The target is a phospholipase/carboxylesterase/thioesterase domain-containing protein from unclassified Betaproteobacteria, possibly a single domain of it: MLKFLEKKTAAEVDSSVIWMHGLGASGYDFLNIIDALKLSKKLKIRFIFPHAPEIPVTINNNLIMPAWYDISGAELTDKQDTTGIKESANLISELIHYEFKRGIPYSRIVLAGFSQGCAMALYTALKFSENIAGIIALSGYLPLDYEFKNKESVKNIDTPIFFGHGMYDKVVKQKWGEDSRNFLKEHGFNTIWRTYKMDHSISIEELNDVSTFLNKTLS

The starting binder is a nanobody: QVQLQESGGGLVQPGGSLRLSCIASGRLSGGDMLGWFRQVPGKERTFVSGISVGDERTYYVNSVKGRFTISRDRAKNTVYLQMNSLKPEDTAVYYCAAANMRSPEFYWGQGTQVTVSS

In silico complex, binder last:
């Protein structure tokens, strides 16, 4: 099971958010996100910040760093690390089941991620066998999207998905996130799309929208 | 933009030690990685060791684990590679490197020669 950090908004919790970090970061990257969120006092959330496995990343000259999957090319159409994506999705799914074992219904669990973590939140949630509460997809894309053309196999077809993206993002182009959102919308998924005047980052405005999404989704 | 300048290379006998230094100029962020690579003539550069700027977690290729130690002096913006128990196969040009996780940029130093010969 992945190593992770956790932080609770109350002594007793009834919901969970599993938040995946981006390439080269760690579970510490978003540890203080709770302080920036404007959550209803009624929400009793366990935030979980897993650490990605340490692997050589091809596009970064095989520098060993925390990464959910390998990146071998600069374009979305380049070969995706199918094995790495599926392996990491299994590891994240173990955390979802662990939250269920600890008393949190699947229907009160949100998957969230930024950048490479966004790809993992989307892929894992859409492959997951139980209905979850929501997906927060920040500055990323849906990997292996051809696997989702047949919506009959997706339990989370009605699960709300919040997409947020920077207009000036040069690391994960806005078009990649937008194409992923449009693909899902065209196949019947429940999506929300917002853009912000920022690069590959998270703005205060975006965090306010994430807070609204969480307040609604976990109320 | 980040600029990197290595120093501390030299000639040493097997079993000896060297300490490499790399001074970084320019801005680094908490998501950035600093590291050392090495290159033998006619071969590609290969990863040796890395350190996260934000949380200072360290990473090593298996062949140097236990012999090499990477560390950072945040105040001097300097990365060190302490190389102990050196072997002839450690002979290479050592490059300091920086990967910027907020842009598709990767920076190299100019390299410093390490020669381990009997």
């Amino acid at each position: 099971m992945l190593k992770f950090l956790e932080k609770k908004t109350a002594a007793e919790v009834d919901s969970s958010v599993i938040w995946m970090h981006g390439l080269g970061a760690s579970g510490y990257d978003f540890l203080n996100i709770i302080d920036a969120l404007k959550l209803s006092k009624k929400l009793k959330i366990r935030f979980i910040f897993p650490h990605a496995p340490e692997i050589p990343v091809t596009i970064n000259n095989n520098l060993i760093m925390p990464a959910w999957y390998d990146i071998s090319g600069a374009e979305l159409t380049d070969k995706q690390d199918t094995t790495g994506i599926k392996e990491s999705a299994n590891l994240i799914s173990e955390l979802i089941h662990y939250e269920f074992k600890r008393g949190i219904p699947y229907s009160r669990i949100v998957l969230a991620g930024f950048s490479q973590g966004c790809a993992m939140a989307l892929y894992t949630a859409l492959k997951f066998s139980e209905n979850i509460a929501g997906i927060i997809a920040l500055s990323g894309y849906l990997p292996l999207d051809y696997e989702f053309k047949n919506k009959e196999s997706v339990k989370n077809i009605d699960t709300p998905i919040f997409f947020g993206h920077g207009m000036y993002d040069k690391v994960v182009k806005q078009k990649w996130g937008e194409d992923s959102r449009n693909f899902l919308k065209e196949h019947g998924f429940n999506t929300i799309w917002r853009t912000y005047k920022m690069d590959h980052s998270i703005s205060i405005e975006e965090l306010n929208d994430v807070s609204t999404f969480l307040n609604k989704t976990l109320s | 933009q980040v600029q990197l300048q290595e120093s501390g290379g030299g000639l040493v006998q097997p079993g000896g030690s060297l300490r490499l230094s790399c001074i970084a100029s320019g801005r680094l962020s908490g998501g950035d990685m600093l590291g050392w690579f090495r290159q033998v003539p006619g071969k590609e550069r290969t990863f040796v060791s890395g350190i996260s700027v934000g949380d200072e977690r360290t990473y090593y290729v298996n062949s140097v684990k236990g012999r090499f130690t990477i560390s950072r002096d945040r105040a001097k913006n300097t990365v060190y590679l302490q190389m102990n128990s050196l072997k002839p196969e450690d002979t290479a040009v050592y490059y300091c490197a920086a990967a910027n996780m907020r842009s598709p940029e990767f920076y190299w130093g100019q390299g410093t020669q390490v020669t381990v010969s009997s």

Residues are numbered sequentially along each chain, without an antibody numbering scheme. The site on the target includes the loop from L23 to S26, the helical residues Y28 and D29, and a stretch running from the loop at I59, N60 and N61 into the strand from N62 to P66. E54, V171 and D199 complete it.

All structures and binding effects here are computed estimates that experiments would have to confirm. Each trial makes one or more replacements in the parent sequence, the best binder up to that point, and is compared with it. The first parent is the starting nanobody, which has no reliably predicted position on the target.

What happens with Y59D in CDR2 and F106Y in CDR3? The pair comes out behind in the prediction. One replacement trades an aromatic ring for a short acid, and the other adds a hydroxyl to a ring. Neither parent nor variant docks convincingly, so contacts cannot explain the loss.

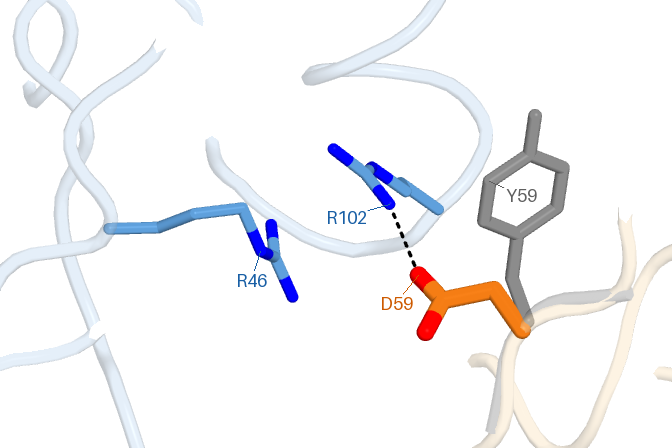
Y59D near target R46 and R102, with the old binder laid onto the new pose, the old side chain in gray, the new one in orange and target residues in blue. In every panel, a dashed line is a polar contact in that particular model; the text goes by what most predictions agree on, which may be fewer bonds.

How does F106L fare alone? It ranks worse. Leucine keeps this CDR3 position hydrophobic but gives up the broad, flat ring. The placement is still uncertain, so no particular contact can be blamed.

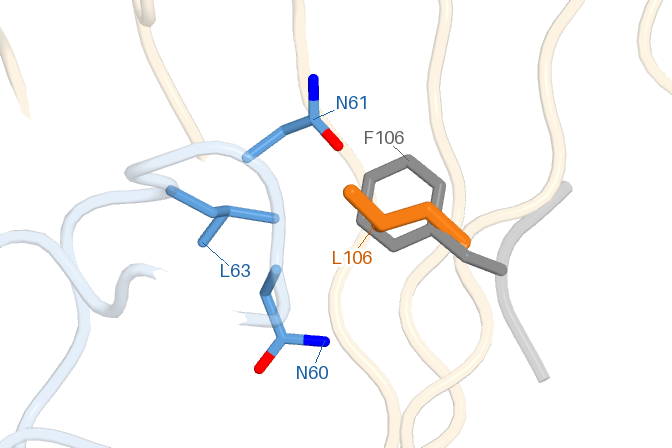
F106L with target N60, N61 and L63.

And F106T, at the same position? This is a predicted loss. Threonine is smaller, branched and partly polar, and the binder again finds no dependable pose. With the leucine result, this tentatively suggests that the ring is useful.

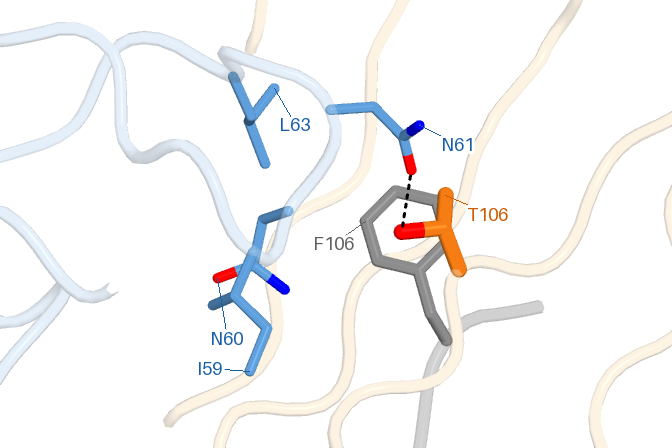
F106T with target I59, N60, N61 and L63.

What do S52D and Y59P do together in CDR2? The modelled interaction gets weaker. Aspartate adds a negative charge, while proline removes a ring and constrains the backbone. Without a trustworthy pose, neither effect can be singled out.

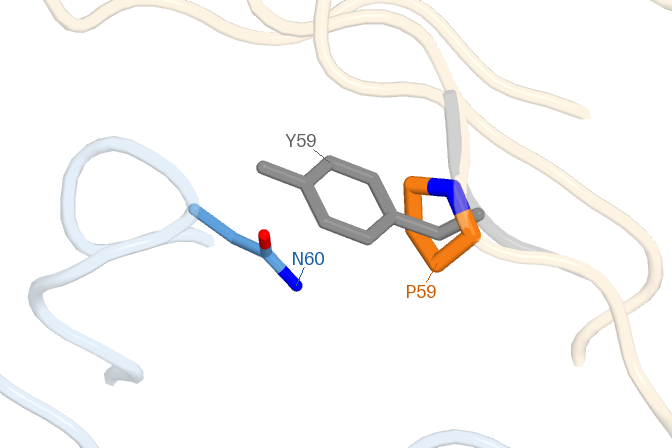
Y59P near target N60, with the old binder laid onto the new pose.

What about Y59A in CDR2 with P104G in CDR3? The variant ranks worse. Alanine strips away most of a large side chain, and glycine loosens a backbone that proline holds stiff. The docking remains too uncertain to supply a reason, so the starting sequence stays the parent.

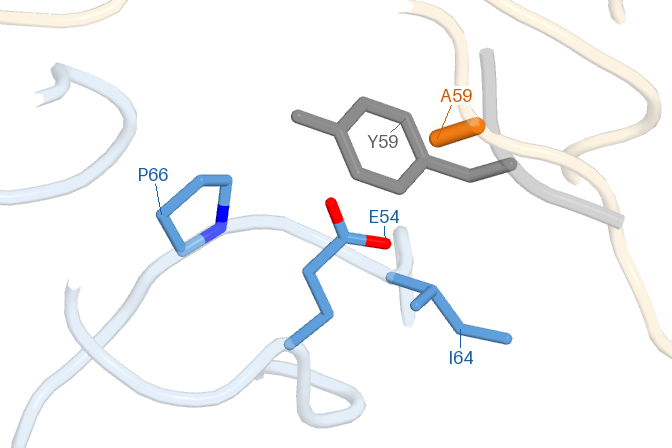
Y59A with target E54, I64 and P66.

How does S29F in CDR1 perform? It brings a predicted gain and becomes the parent sequence. The binder now has an interpretable pose, yet its F29 makes no consistent contact with the target. The large hydrophobic ring may help shape CDR1, but the contacts do not account for the improvement.

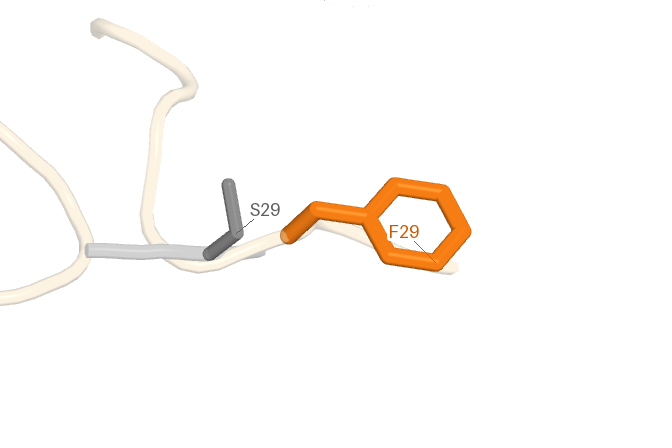
S29F, with no target residue close enough to be drawn.

What follows from A99H and P104Q, both in CDR3? The variant comes out far behind in the prediction. In the parent, binder A99 just grazes target N60 and L63, and binder P104 has no regular partner. After the replacements, the pose is no longer reliable. Histidine may be too bulky for alanine's place, though this trial cannot separate the two changes.

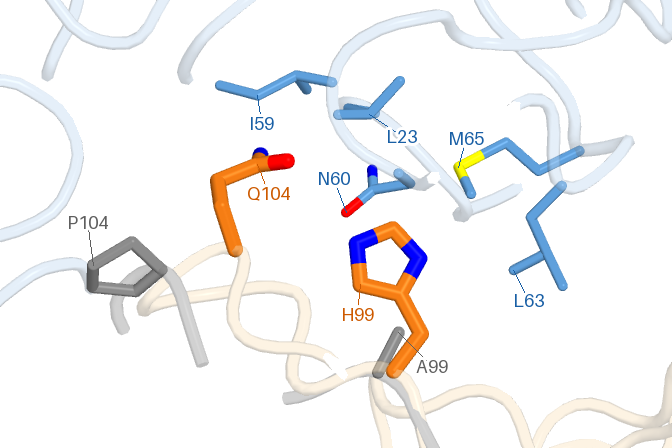
P104Q and A99H with target L23, I59, N60, L63 and M65, the variant laid onto the earlier design's pose.

What if A99H is paired with F106L? This ranks worse, and the binder again loses its defined placement. The parent's F106 lies against target N60 and N61, beside the spot that binder A99 brushes. Enlarging one side chain while shrinking the other could spoil the fit to this asparagine pair.

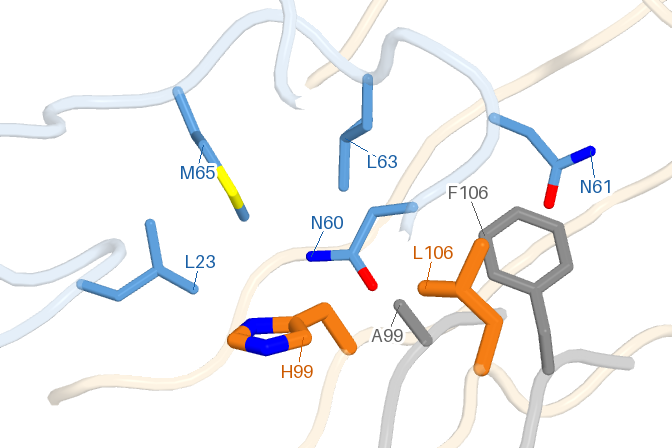
F106L and A99H with target L23, N60, N61, L63 and M65.

How do Y59D in CDR2 and F106I in CDR3 work out? They give a large predicted loss. In the parent, binder Y59 rests on target E54 and P66, while binder F106 covers N60 and N61. The variant has no convincing pose. Both rings are gone, and aspartate would put a negative charge near target E54, so either replacement could contribute.

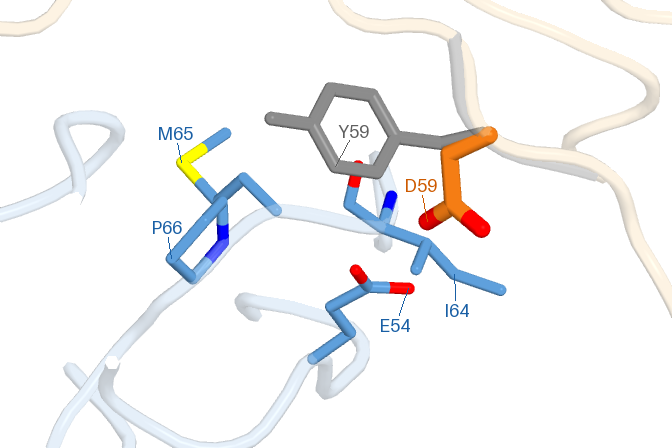
Y59D with target E54, I64, M65 and P66, the variant laid onto the earlier design's pose.

What does M101I do in CDR3? The modelled interaction weakens. The binder's methionine sits against target M65, whereas isoleucine only skims L23 and G24. Both side chains are hydrophobic, so shape probably matters: methionine is long and flexible, while isoleucine branches near the backbone and has less reach.

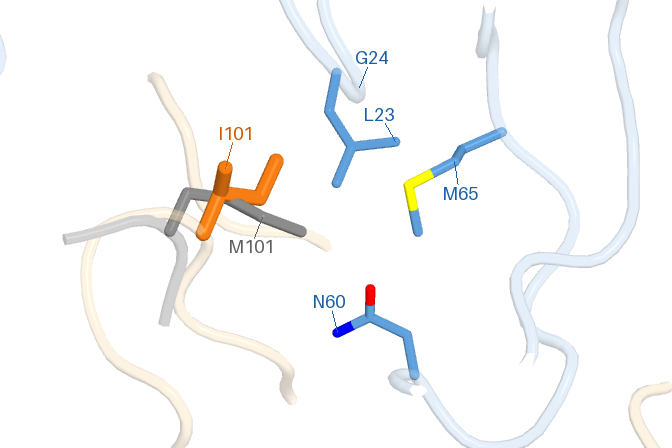
M101I with target L23, G24, N60 and M65.

What comes of S52R in CDR2 with P104Q in CDR3? The pair ranks far better, and both replacements enter the parent sequence. Binder S52 has no lasting target contact, but R52 forms a salt bridge with target D29, hydrogen-bonds to the backbone of G24 and lies along G24 and A25. Arginine suits this patch because its long, positive side chain can serve both an acid and a backbone carbonyl.

Binder Q104 only brushes target I59 and A74, where proline has no consistent contact, and binder M101 gains packing against target L23 and N60. The contacts point to arginine as the likelier source of the gain, although neither replacement is tested alone.

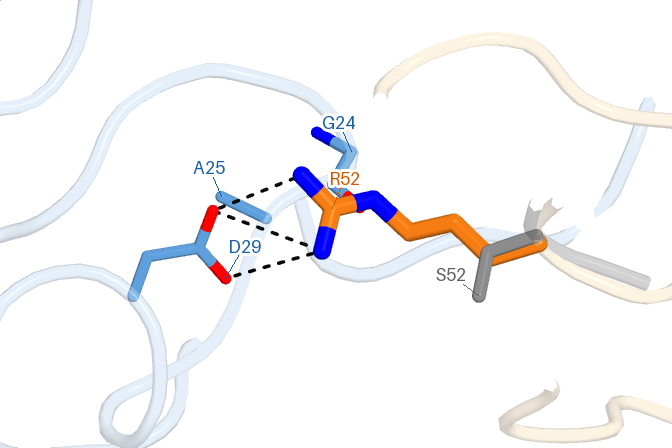
S52R with target G24, A25 and D29.

How does the parent respond to G31S in CDR1 and F106L in CDR3? The variant falls behind in the prediction. Binder position 31 stays clear of the target with either residue. F106 covers target N60, N61 and L63, but leucine keeps only N61. Binder Q104 gains a hydrogen bond to target N60, which apparently does not make up for the lost packing.

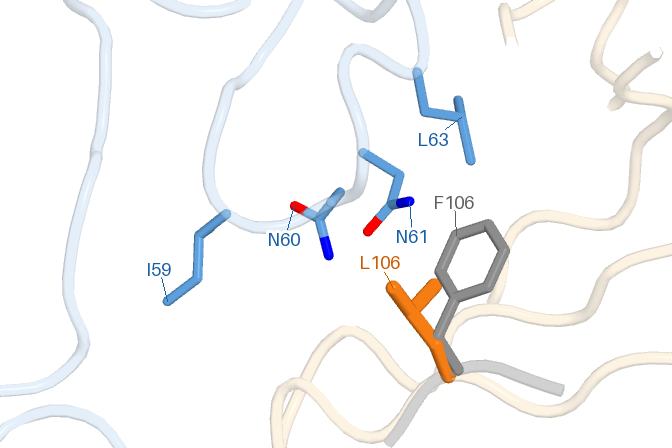
F106L with target I59, N60, N61 and L63.

What does A99H do by itself? It ranks far worse. The parent's alanine makes only glancing contact with target L63, and with histidine the binder cannot be placed reliably. This trial isolates the replacement and suggests that a light contact need not mean there is room for a larger residue.

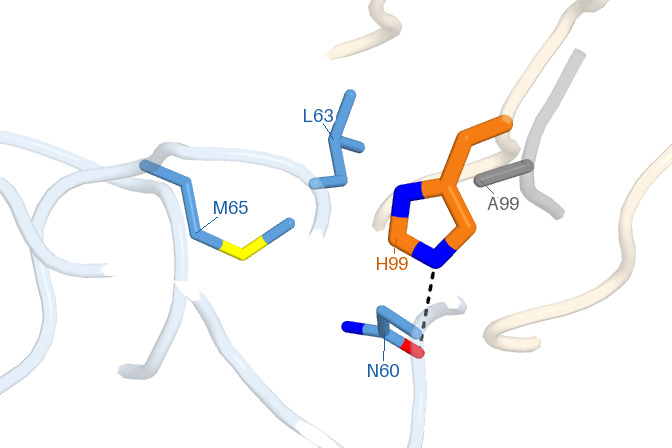
A99H with target N60, L63 and M65.

What about G31S in CDR1 with N100D in CDR3? The pair comes out ahead in the prediction and is carried into the parent sequence. Neither position regularly touches the target, before or after, so contacts leave the gain unexplained. Serine restricts the backbone more than glycine does, and aspartate adds a charge, so an indirect effect on the loops is possible.

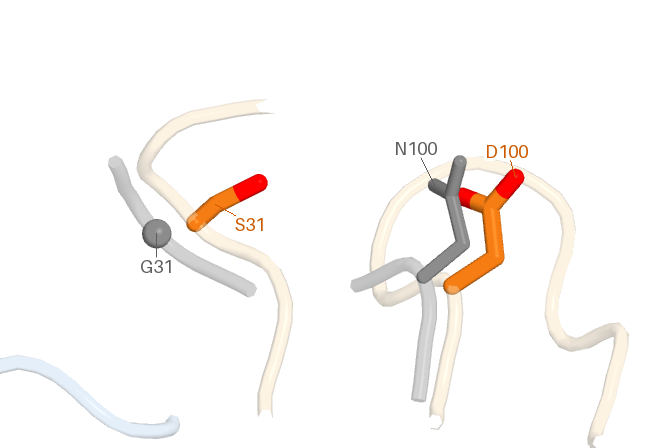
G31S and N100D, with no target residue close enough to be drawn.

How do A99H and M101I combine in CDR3? The modelled interaction gets much weaker. Binder H99 presses on target N60, L63 and M65, where alanine only grazes the first two. Binder I101 keeps target L23 and adds G24, but gives up methionine's contacts with N60 and M65.

Binder Q104 gains a hydrogen bond to target N60, yet three packing contacts vanish: binder M33 with target M65, binder R52 with target G24, and binder R57 with target Y28. The altered CDR3 appears to unsettle the other two loops.

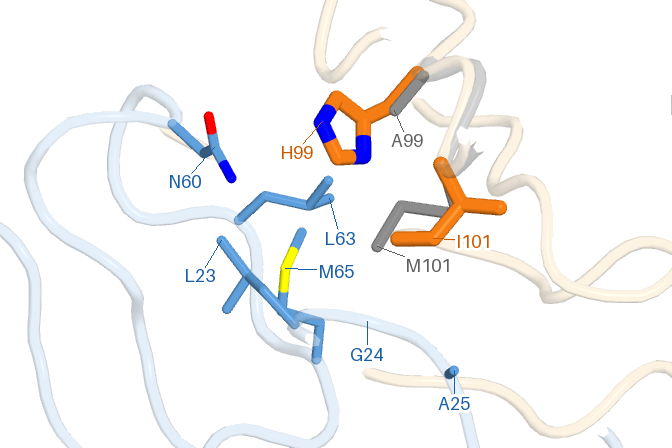
M101I and A99H with target L23, G24, A25, N60, L63 and M65, the old binder laid onto the new pose.

And A99H alone, in this newer parent? The result is a large predicted loss. Histidine turns alanine's light touch on target N60 and L63 into firm packing and adds a hydrogen bond to N60. However, binder M33 loses target M65, and binder R52 no longer lies against target G24 and A25. The ring probably acts as a wedge, making local contacts at the expense of the wider fit.

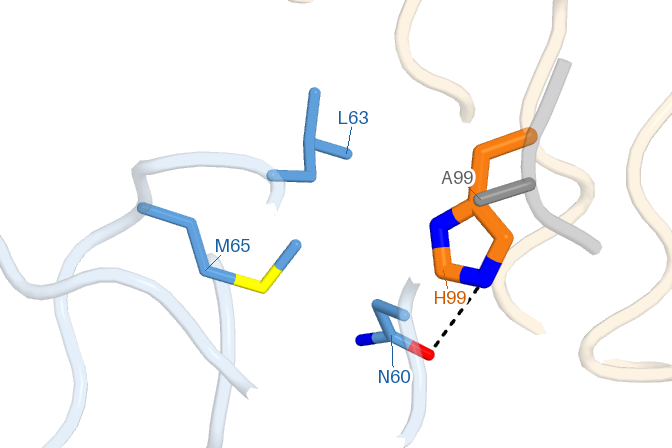
A99H with target N60, L63 and M65.

What happens with M33I in CDR1 and F106L in CDR3? The variant ranks far worse. Both positions keep their target partners, L63 and M65 for binder residue 33, and N60 and N61 for binder residue 106. Elsewhere, packing is lost between binder R52 and target G24, and between binder M101 and target N60. The new shapes may shift how the binder sits, but the contacts only partly explain so large a loss.

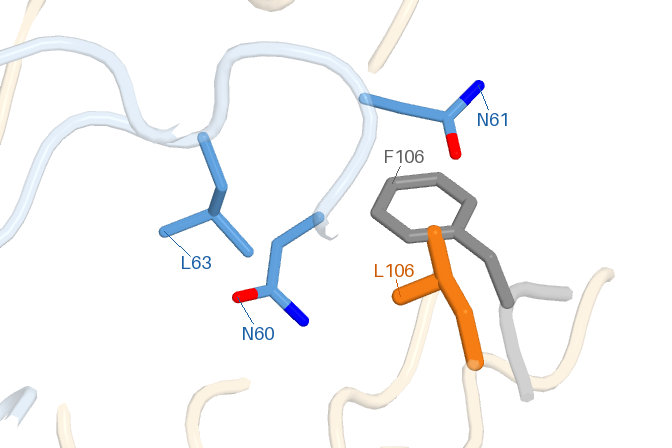
F106L with target N60, N61 and L63.

The best design carries S29F, G31S, S52R, N100D and P104Q. It ranks far better than the start and has a confidently predicted interface.

Its sequence is: QVQLQESGGGLVQPGGSLRLSCIASGRLFGSDMLGWFRQVPGKERTFVSGIRVGDERTYYVNSVKGRFTISRDRAKNTVYLQMNSLKPEDTAVYYCAAADMRSQEFYWGQGTQVTVSS

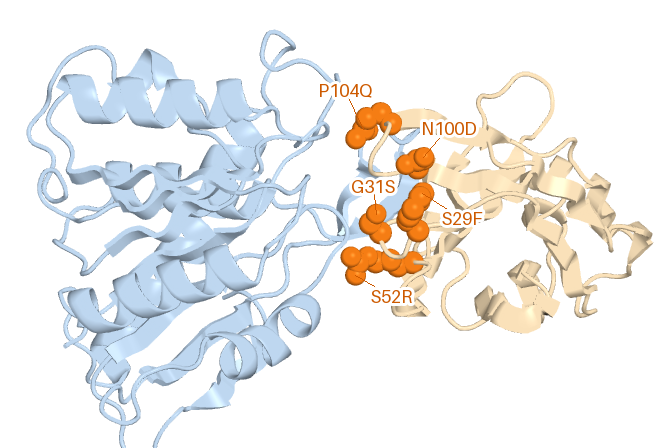
The whole final complex, with the target in pale blue, the binder in pale orange and the side chains that differ from the start as orange spheres.

Against this target, the predictions favor broad hydrophobic and aromatic cover over the stretch from N60 to P66. Binder Y59 meets target E54, I64 and P66, and binder F106 meets N60 and N61. From the framework, F37 contacts target N61 and L63, F47 contacts L63 and I64, and W108 contacts N61. Flexible methionines fill in, with binder M33 on target L63 and M65, and binder M101 on target L23, N60 and M65.

Around this patch, long, positive side chains suit the target's acids. Binder R52 pairs with target D29 and the G24 backbone, binder R102 forms a salt bridge with target D199, and binder R57 lies against target Y28. Binder D55 sits near the like charge of target D29, a possible weakness that no trial tests. The retained changes at binder positions 29, 31 and 100 make no regular target contact, so any benefit is probably indirect.

The predictions favor keeping alanine at binder position 99, methionine at 101 and phenylalanine at 106. They argue against histidine at 99, isoleucine at 101 and smaller, nonaromatic residues at 106. Keeping Y59 and M33 also looks prudent, although these are only ever replaced alongside other residues. Above all, they disfavor a new local contact that costs the binder its packing elsewhere.